Designing a minibinder against Vps25 from Lygus hesperus

Our target is vacuolar protein-sorting-associated protein 25 from Lygus hesperus.

Target sequence: MEEHTIFTQFPPFYTLQQHPATREKQLSLWKSVVLSYCSERHVTKILLETAPEMDLFYNSQIQRGLARQDISAVLEYIQSQGYGLYSTEDKSVFVITPLQITQIADDIYTWASNFGLLNNVSTLAEICMGEETCRETFHALPEMIIESALRCLESSHRVALFPGTTLHELGVKFLA

Starting binder: MTEADEGETEEERNAKAELGWKKLFAAMEGEPIDEEELERLIRELFNPKSKKERELAKSFYKKMKRHRALLARRQ

Structure prediction before any mutation:
Amino acid sequence: MEEHTIFTQFPPFYTLQQHPATREKQLSLWKSVVLSYCSERHVTKILLETAPEMDLFYNSQIQRGLARQDISAVLEYIQSQGYGLYSTEDKSVFVITPLQITQIADDIYTWASNFGLLNNVSTLAEICMGEETCRETFHALPEMIIESALRCLESSHRVALFPGTTLHELGVKFLA
Amino acid sequence: MTEADEGETEEERNAKAELGWKKLFAAMEGEPIDEEELERLIRELFNPKSKKERELAKSFYKKMKRHRALLARRQ
């Protein structure tokens, strides 16, 4: 959305407001800024240690940037909207996706159904990088995003998951 | 508290900022607003303290007007 780009040159945008309704709108704009930036530059991970120095979060033209606390709030909002998740317990790395995780889940199940894979077993690797998925929206997304989508399907009883030696080898049985 | 020293309570400052932000977001979404009111709103939220900041506020106002004009044409 083009409208979010004008706010990156507005210094007060870099101070998150506390009132809930205003804060929600501001966070929604920041989500658009972040998702657009990451999509254009093929960024899939944000490192919290260096995030305050990224030109995404610091605008040197106006000498304004989000404080680390506010960066965390923006990323928590993005996660709550289903566009990312922390890859570590200490929240040092945030993995971001251009598609909502629940939509990715639906796309994976639809693909499996359309290609006659119900009651068969696949691996996370085959879903993510296999030749049969090269035209799908979820192809080549970070594996932990795919895992999160599969966990959504598991919780709704549309897949059964079988741990492998690595995440790459996670077994996935699509249920009818 | 800083009531006596600043002439406004923290609650009053927060209420003004909240209203200003709500109006700004509405303007961004295309809601009608008088151009003089929009420019004043932006200057109040920007609260420029220097010549550079006043120039940035004017630049933002022009960008908002352009955005609103483009939005109206896409509608």
């Amino acid at each position: 959305m083009e409208e979010h780009t004008i706010f990156t040159q507005f210094p007060p945008f870099y101070t998150l407001q506390q009132h809930p309704a205003t804060r929600e709108k501001q966070l929604s704009l920041w989500k658009s800024v972040v998702l657009s930036y990451c999509s254009e530059r093929h960024v899939t991970k944000i490192l919290l240690e260096t995030a305050p120095e990224m030109d995404l979060f610091y605008n040197s033209q106006i000498q304004r940037g989000l404080a680390r606390q506010d960066i965390s709030a923006v990323l928590e909002y993005i996660q709550s909207q289903g566009y990312g998740l922390y890859s570590t317990e200490d929240k040092s790395v945030f993995v971001i996706t251009p598609l909502q995780i629940t939509q990715i889940a639906d796309d994976i199940y639809t693909w499996a159904s359309n290609f006659g894979l119900l009651n068969n077993v696949s691996t996370l690797a085959e879903i993510c990088m296999g030749e049969e998925t090269c035209r799908e929206t979820f192809h080549a997304l970070p594996e932990m995003i795919i895992e999160s989508a599969l966990r959504c399907l598991e919780s709704s009883h549309r897949v059964a998951l079988f741990p492998g030696t690595t995440l790459h080898e996670l077994g996935v049985k699509f249920l009818a | 508290m800083t009531e006596a020293d600043e002439g406004e309570t923290e609650e009053e400052r927060n209420a003004k900022a909240e209203l200003g932000w709500k109006k700004l977001f509405a303007a961004m979404e295309g809601e009608p607003i008088d151009e003089e009111e929009l420019e004043r709103l932006i200057r109040e939220l920007f609260n420029p303290k220097s010549k550079k900041e006043r120039e940035l506020a004017k630049s933002f106002y022009k960008k908002m007007k352009r955005h609103r004009a483009l939005l109206a044409r896409r509608q």

None of these binders has been made or tested, so every structure and outcome here is a computed prediction.

Mutant 1. We begin with K to Y at position 23, Y to R at 61 and K to Q at 63. Owing to these substitutions, the predicted complex weakens sharply. Of the three binder residues, only K63 has a steady contact beforehand, with target I6. The mutant has no reliable placement on the target, so we cannot single out a cause, and the starting design remains the running best.

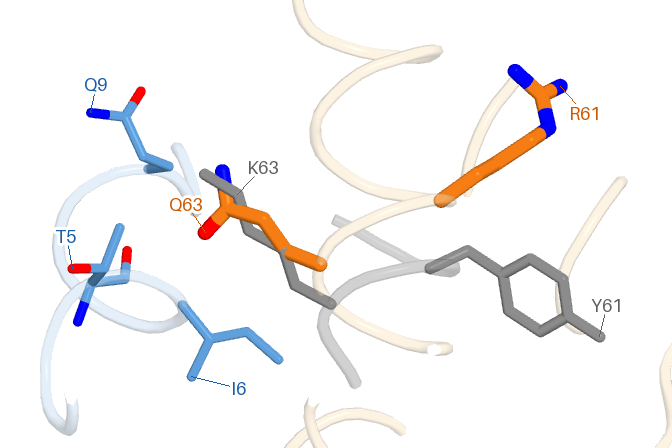
K to Q at 63 and Y to R at 61 are shown with target T5, I6 and Q9, with old side chains gray, new ones orange and target residues blue. Here and below, any dashes link polar atoms that lie close in one sampled model; the text goes by what most predictions agree on, which may be fewer bonds.

Mutant 2. If the binder is given A to M at position 17, L to E at 24 and K to A at 63, it is predicted to bind far worse. No convincing complex emerges. Binder L24 normally lies against target F7 and F10, and putting a charge beside those rings is plausibly costly, though the other substitutions may contribute.

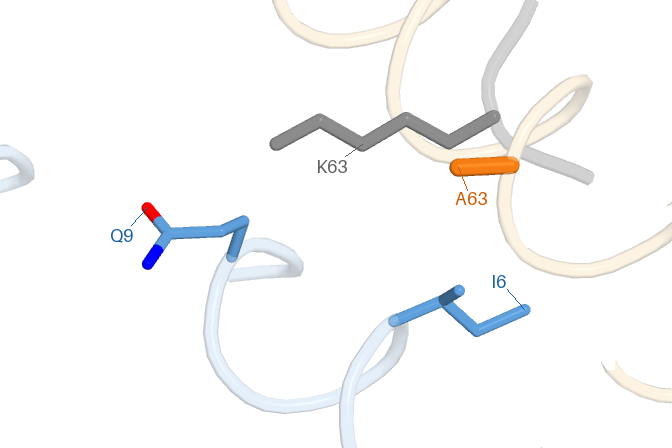
K to A at 63 is overlaid on the earlier design's pose, with target I6 and Q9.

Mutant 3. With A to S at position 17, F to H at 25 and E to Q at 29, the modelled interaction is greatly weakened. In the running best, binder F25 nestles among target F7, T22, K25, Q26 and L29, while binder E29 forms a salt bridge with target K25. A more polar ring and a lost charge could both hurt, but the mutant's placement is too uncertain to tell.

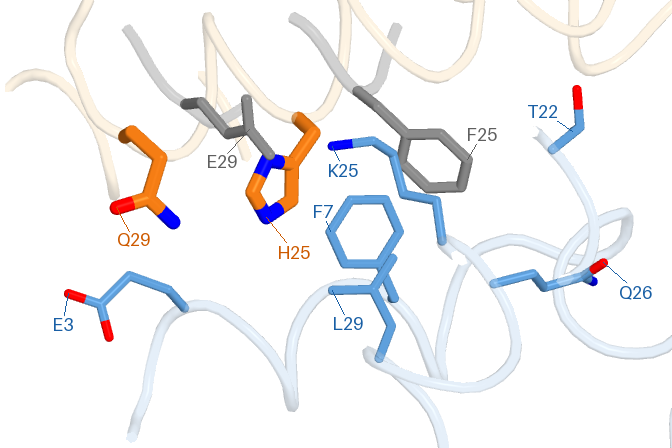
F to H at 25 and E to Q at 29 are shown with target F7, T22, K25, Q26 and L29.

Mutant 4. Now take W to T at position 21, F to M at 46 and F to V at 60. Predicted affinity falls steeply. Binder W21 spreads over target F10, P12, F13, Q17 and T22, whereas threonine only grazes part of that patch. Binder M46 and V60 both meet target Q9 and F10, but position 46 loses target P11, and position 60 loses target I6 and F7. Removing these large rings together probably leaves the hydrophobic surface poorly covered.

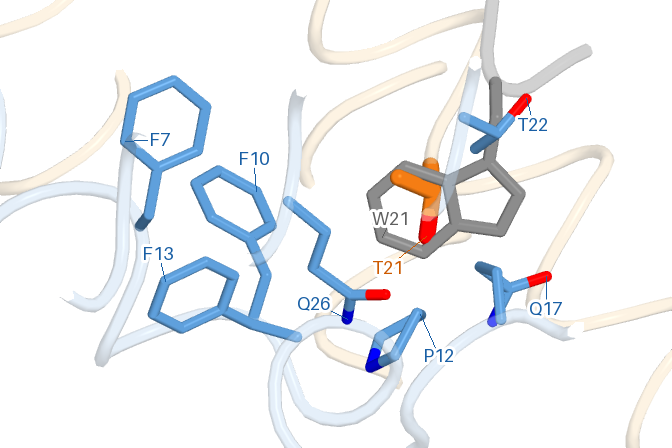
W to T at 21 is shown with target F10, P12, F13, Q17 and T22.

Mutant 5. Owing to E to S at position 53, K to Q at 63 and H to V at 67, the predicted complex strengthens. Binder V67 keeps histidine's contact with target E3 and adds target I6, a natural partner for a nonpolar side chain. Binder Q63 stays against that isoleucine, and position 53 gives up a marginal contact with target R64. Elsewhere, binder W21 and E18 gain backbone hydrogen bonds with target P12 and Q17 respectively, although E18 leaves target H19. We cannot divide the credit, and all three substitutions enter the running best.

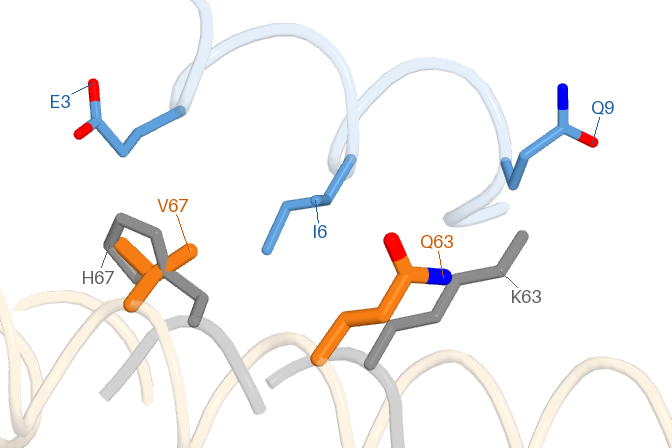
H to V at 67 and K to Q at 63 are shown with target E3, I6 and Q9.

Mutant 6. Given T to W at position 2, A to F at 17 and W to F at 21, the binder is expected to bind about as well as the running best. Binder W2 reaches target P11 and R64, and binder F17 adds target T15 to the contact with P12. But binder F21 loses target F7 and L29 and, lacking tryptophan's ring NH, the hydrogen bond to P12. Gains and losses may cancel, and we keep none of these substitutions.

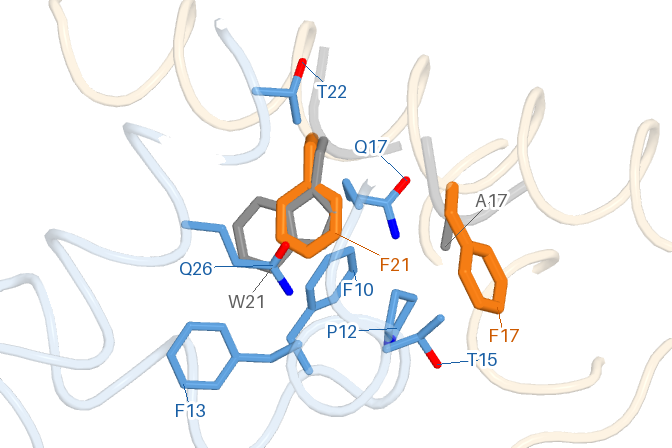
W to F at 21 and A to F at 17 are shown with target F10, P12, F13, T15 and Q17.

Mutant 7. With A to G at position 17, the modelled interaction is weakened. The binder's alanine rests against target P12, while glycine loses that contact and only brushes target Q17. The missing methyl group may matter, as may glycine's tendency to loosen a helix, here the binder's first.

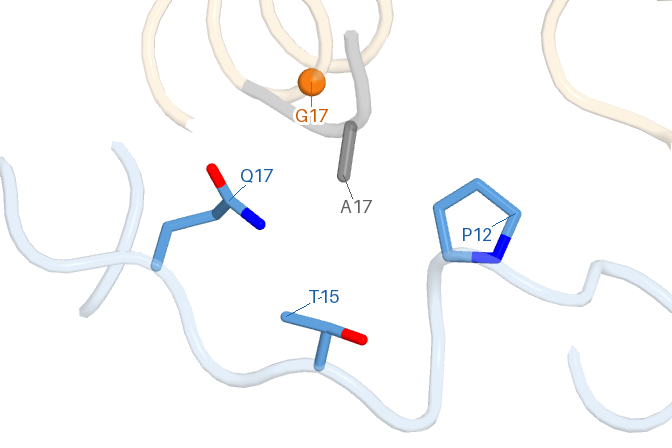
A to G at 17 is shown with target P12, T15 and Q17.

Mutant 8. Next come L to I at position 45, F to V at 46 and L to Q at 56. Predicted affinity drops drastically, and the binder finds no dependable position. Beforehand, L45 in its second helix meets target F10 and P12, and F46 in the following loop covers target Q9, F10 and P11. Binder L56 only skims target Q61 and I62. Poorer coverage around target F10 is a reasonable guess at the cause.

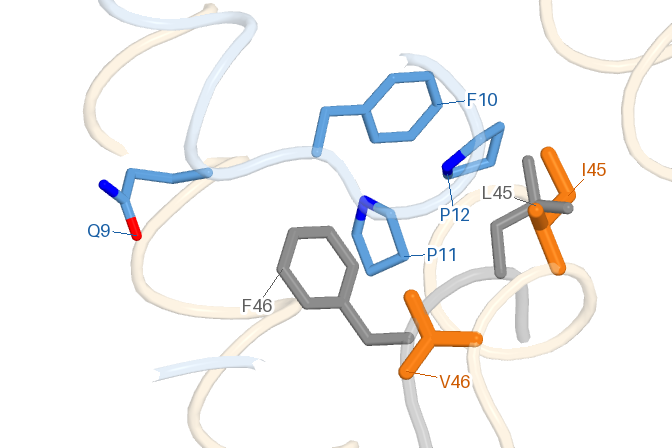
F to V at 46 and L to I at 45 are shown with target Q9, F10, P11 and P12.

Mutant 9. Owing to R to Y at position 13, L to Y at 45 and V to H at 67, the predicted complex weakens greatly. Binder Y13 replaces a positive charge near target R64 with a direct contact, which looks helpful, and binder Y45 still meets target F10 and P12. Binder H67 keeps target E3 but loses I6. That loss, or tyrosine's bulk at 45, could matter, but the contacts do not explain so large a decline.

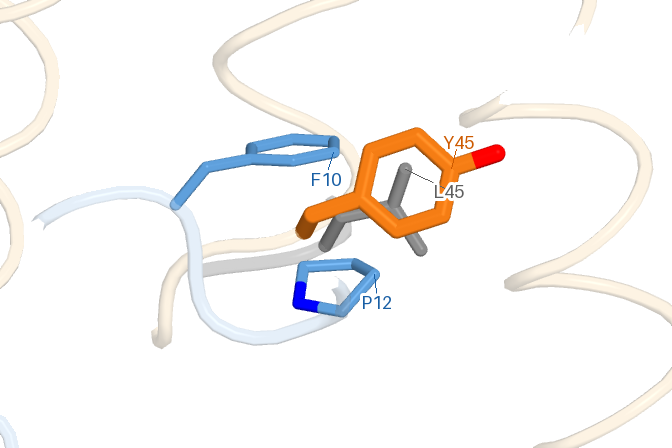
L to Y at 45 is shown with target F10 and P12.

Mutant 10. If the binder is given T to S at position 2, it is expected to bind much as before. Neither small polar side chain makes a lasting contact with the target from this terminal loop, and we keep the threonine.

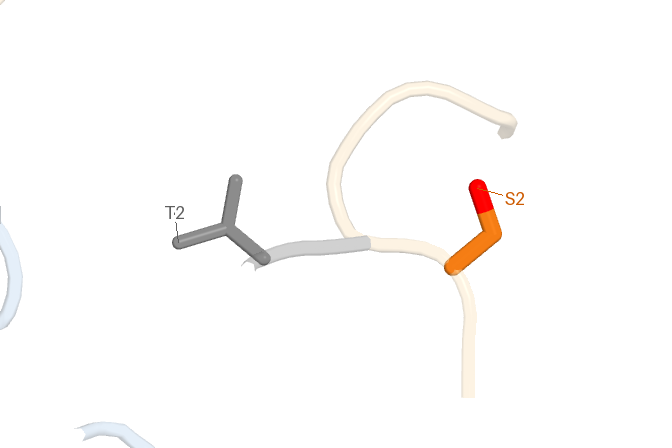
T to S at 2 is shown with the old binder overlaid on the new pose and no target residue near enough to draw.

Mutant 11. With L to F at position 24, the modelled interaction is severely weakened. The binder's leucine touches target F10, and phenylalanine reaches target F7 as well. But look at the neighbours: binder W21 and F60 lose target F7, and binder F46 loses target F10. The larger ring seems to crowd out other parts of the interface.

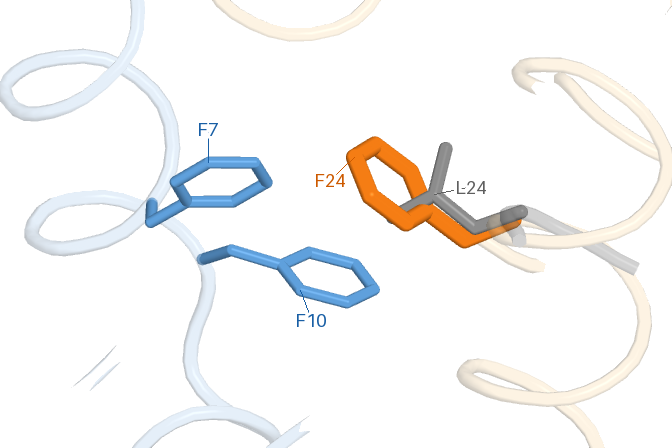
L to F at 24 is shown with target F7 and F10.

Mutant 12. Consider M to I at position 1, E to W at 29 and R to Y at 74. Predicted affinity decreases sharply, with no trustworthy complex to inspect. Binder M1 has no steady contact to lose, but binder E29 pairs with target K25, and binder R74 with target E3. Neutral rings cannot form those salt bridges, which may explain the result.

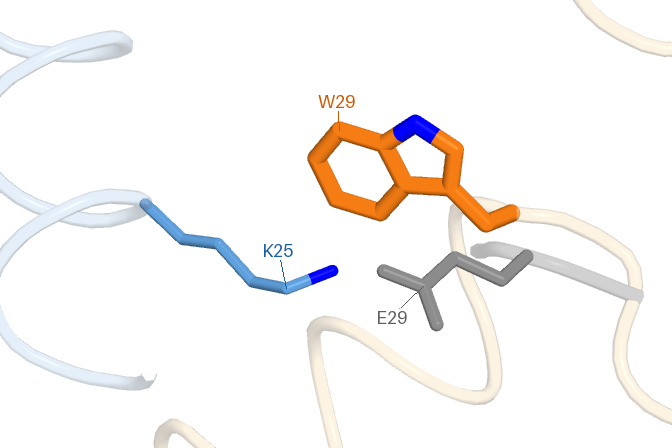
E to W at 29 is shown with target K25.

Mutant 13. After K to R at position 58, the predicted complex holds about as before. Both side chains are positive, and neither engages the target steadily from this spot on the binder's third helix. The lysine stays.

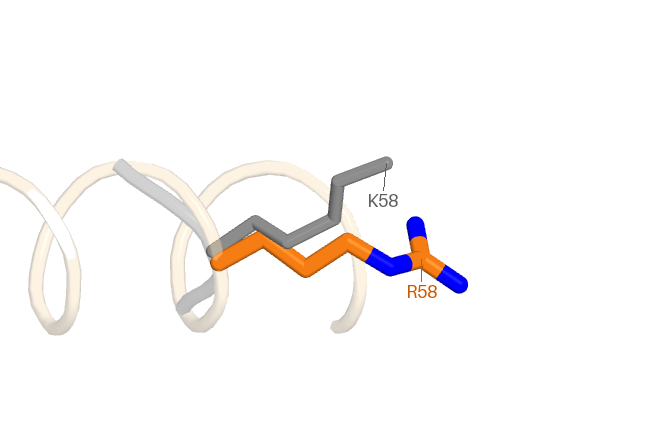
K to R at 58 is shown with no target residue near enough to draw.

Mutant 14. If the binder is given L to I at position 24, it is predicted to bind better. Isoleucine adds target F7 to leucine's contact with F10, as phenylalanine did, but the neighbours now keep their contacts. We can infer that a differently branched side chain of leucine's size fits without crowding. Binder E18 also settles against target Q17 and H19 and gains a hydrogen bond to target T22. This becomes the running best.

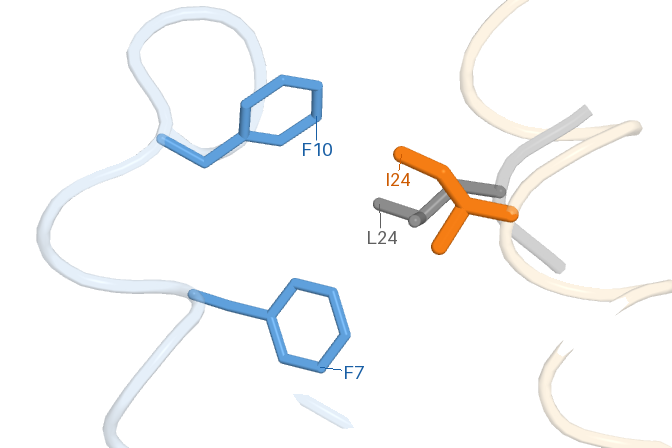
L to I at 24 is shown with target F7 and F10.

Mutant 15. With K to A at position 22, the modelled interaction is roughly preserved. The binder's lysine only brushes target H19 and T22, so alanine apparently gives up little. Binder E18 loses its hold on target Q17, while binder L70 gains a contact with target E3. The running best is unchanged.

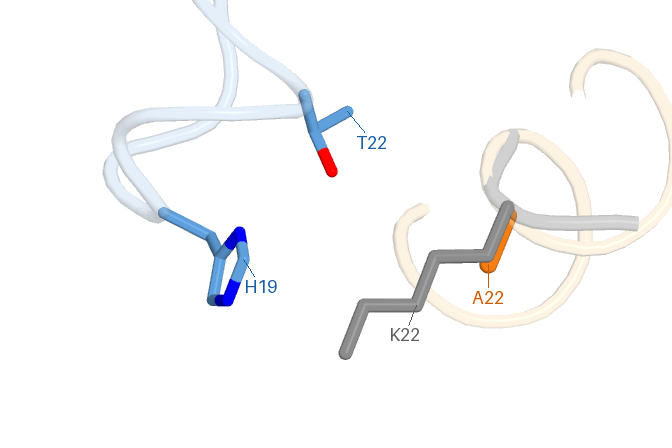
K to A at 22 is shown with target H19 and T22.

Mutant 16. For E to R at position 18, predicted affinity decreases. The binder's glutamate lies against target Q17, H19 and T22, with a backbone hydrogen bond to Q17 and another hydrogen bond to T22. Arginine touches and hydrogen-bonds to H19 alone. The longer, positive side chain probably suits this polar patch less well.

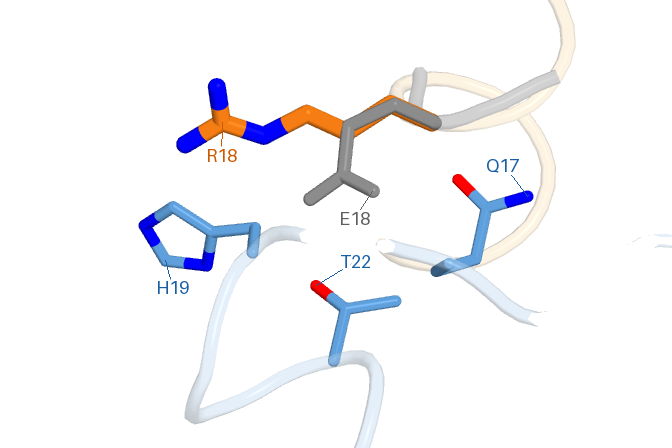
E to R at 18 is shown with target Q17, H19 and T22.

The best design overall is mutant 14, which is predicted to bind far better than the starting binder. It carries L to I at position 24, E to S at 53, K to Q at 63 and H to V at 67.

Final binder: MTEADEGETEEERNAKAELGWKKIFAAMEGEPIDEEELERLIRELFNPKSKKSRELAKSFYKQMKRVRALLARRQ

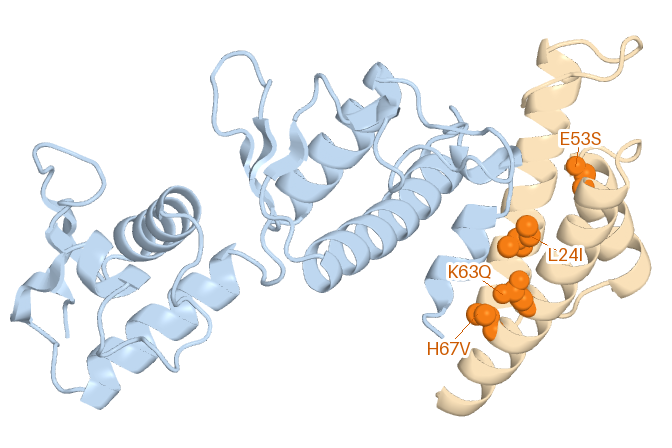
The whole final complex is shown with the target pale blue, the binder pale orange and the side chains that differ from the start as orange spheres.

So what does this target want? The predictions favor close hydrophobic coverage of target I6, F7, F10 and P12. The binder supplies it with a large aromatic residue at 21, where tryptophan also donates a hydrogen bond, and a compact isoleucine at 24. Binder A17, L45, F46, F60 and V67 surround these, and binder F25 extends the contact toward target L29. At the edges, the predictions favor binder E18 near target Q17 and T22, binder E29 opposite target K25, and binder R74 opposite target E3.

The clearest things to avoid in the binder are glycine at 17, arginine at 18 and phenylalanine at 24. The predictions also argue against shrinking the interface rings, putting a charge at 24 or removing the salt bridges, though that evidence comes only from combined substitutions.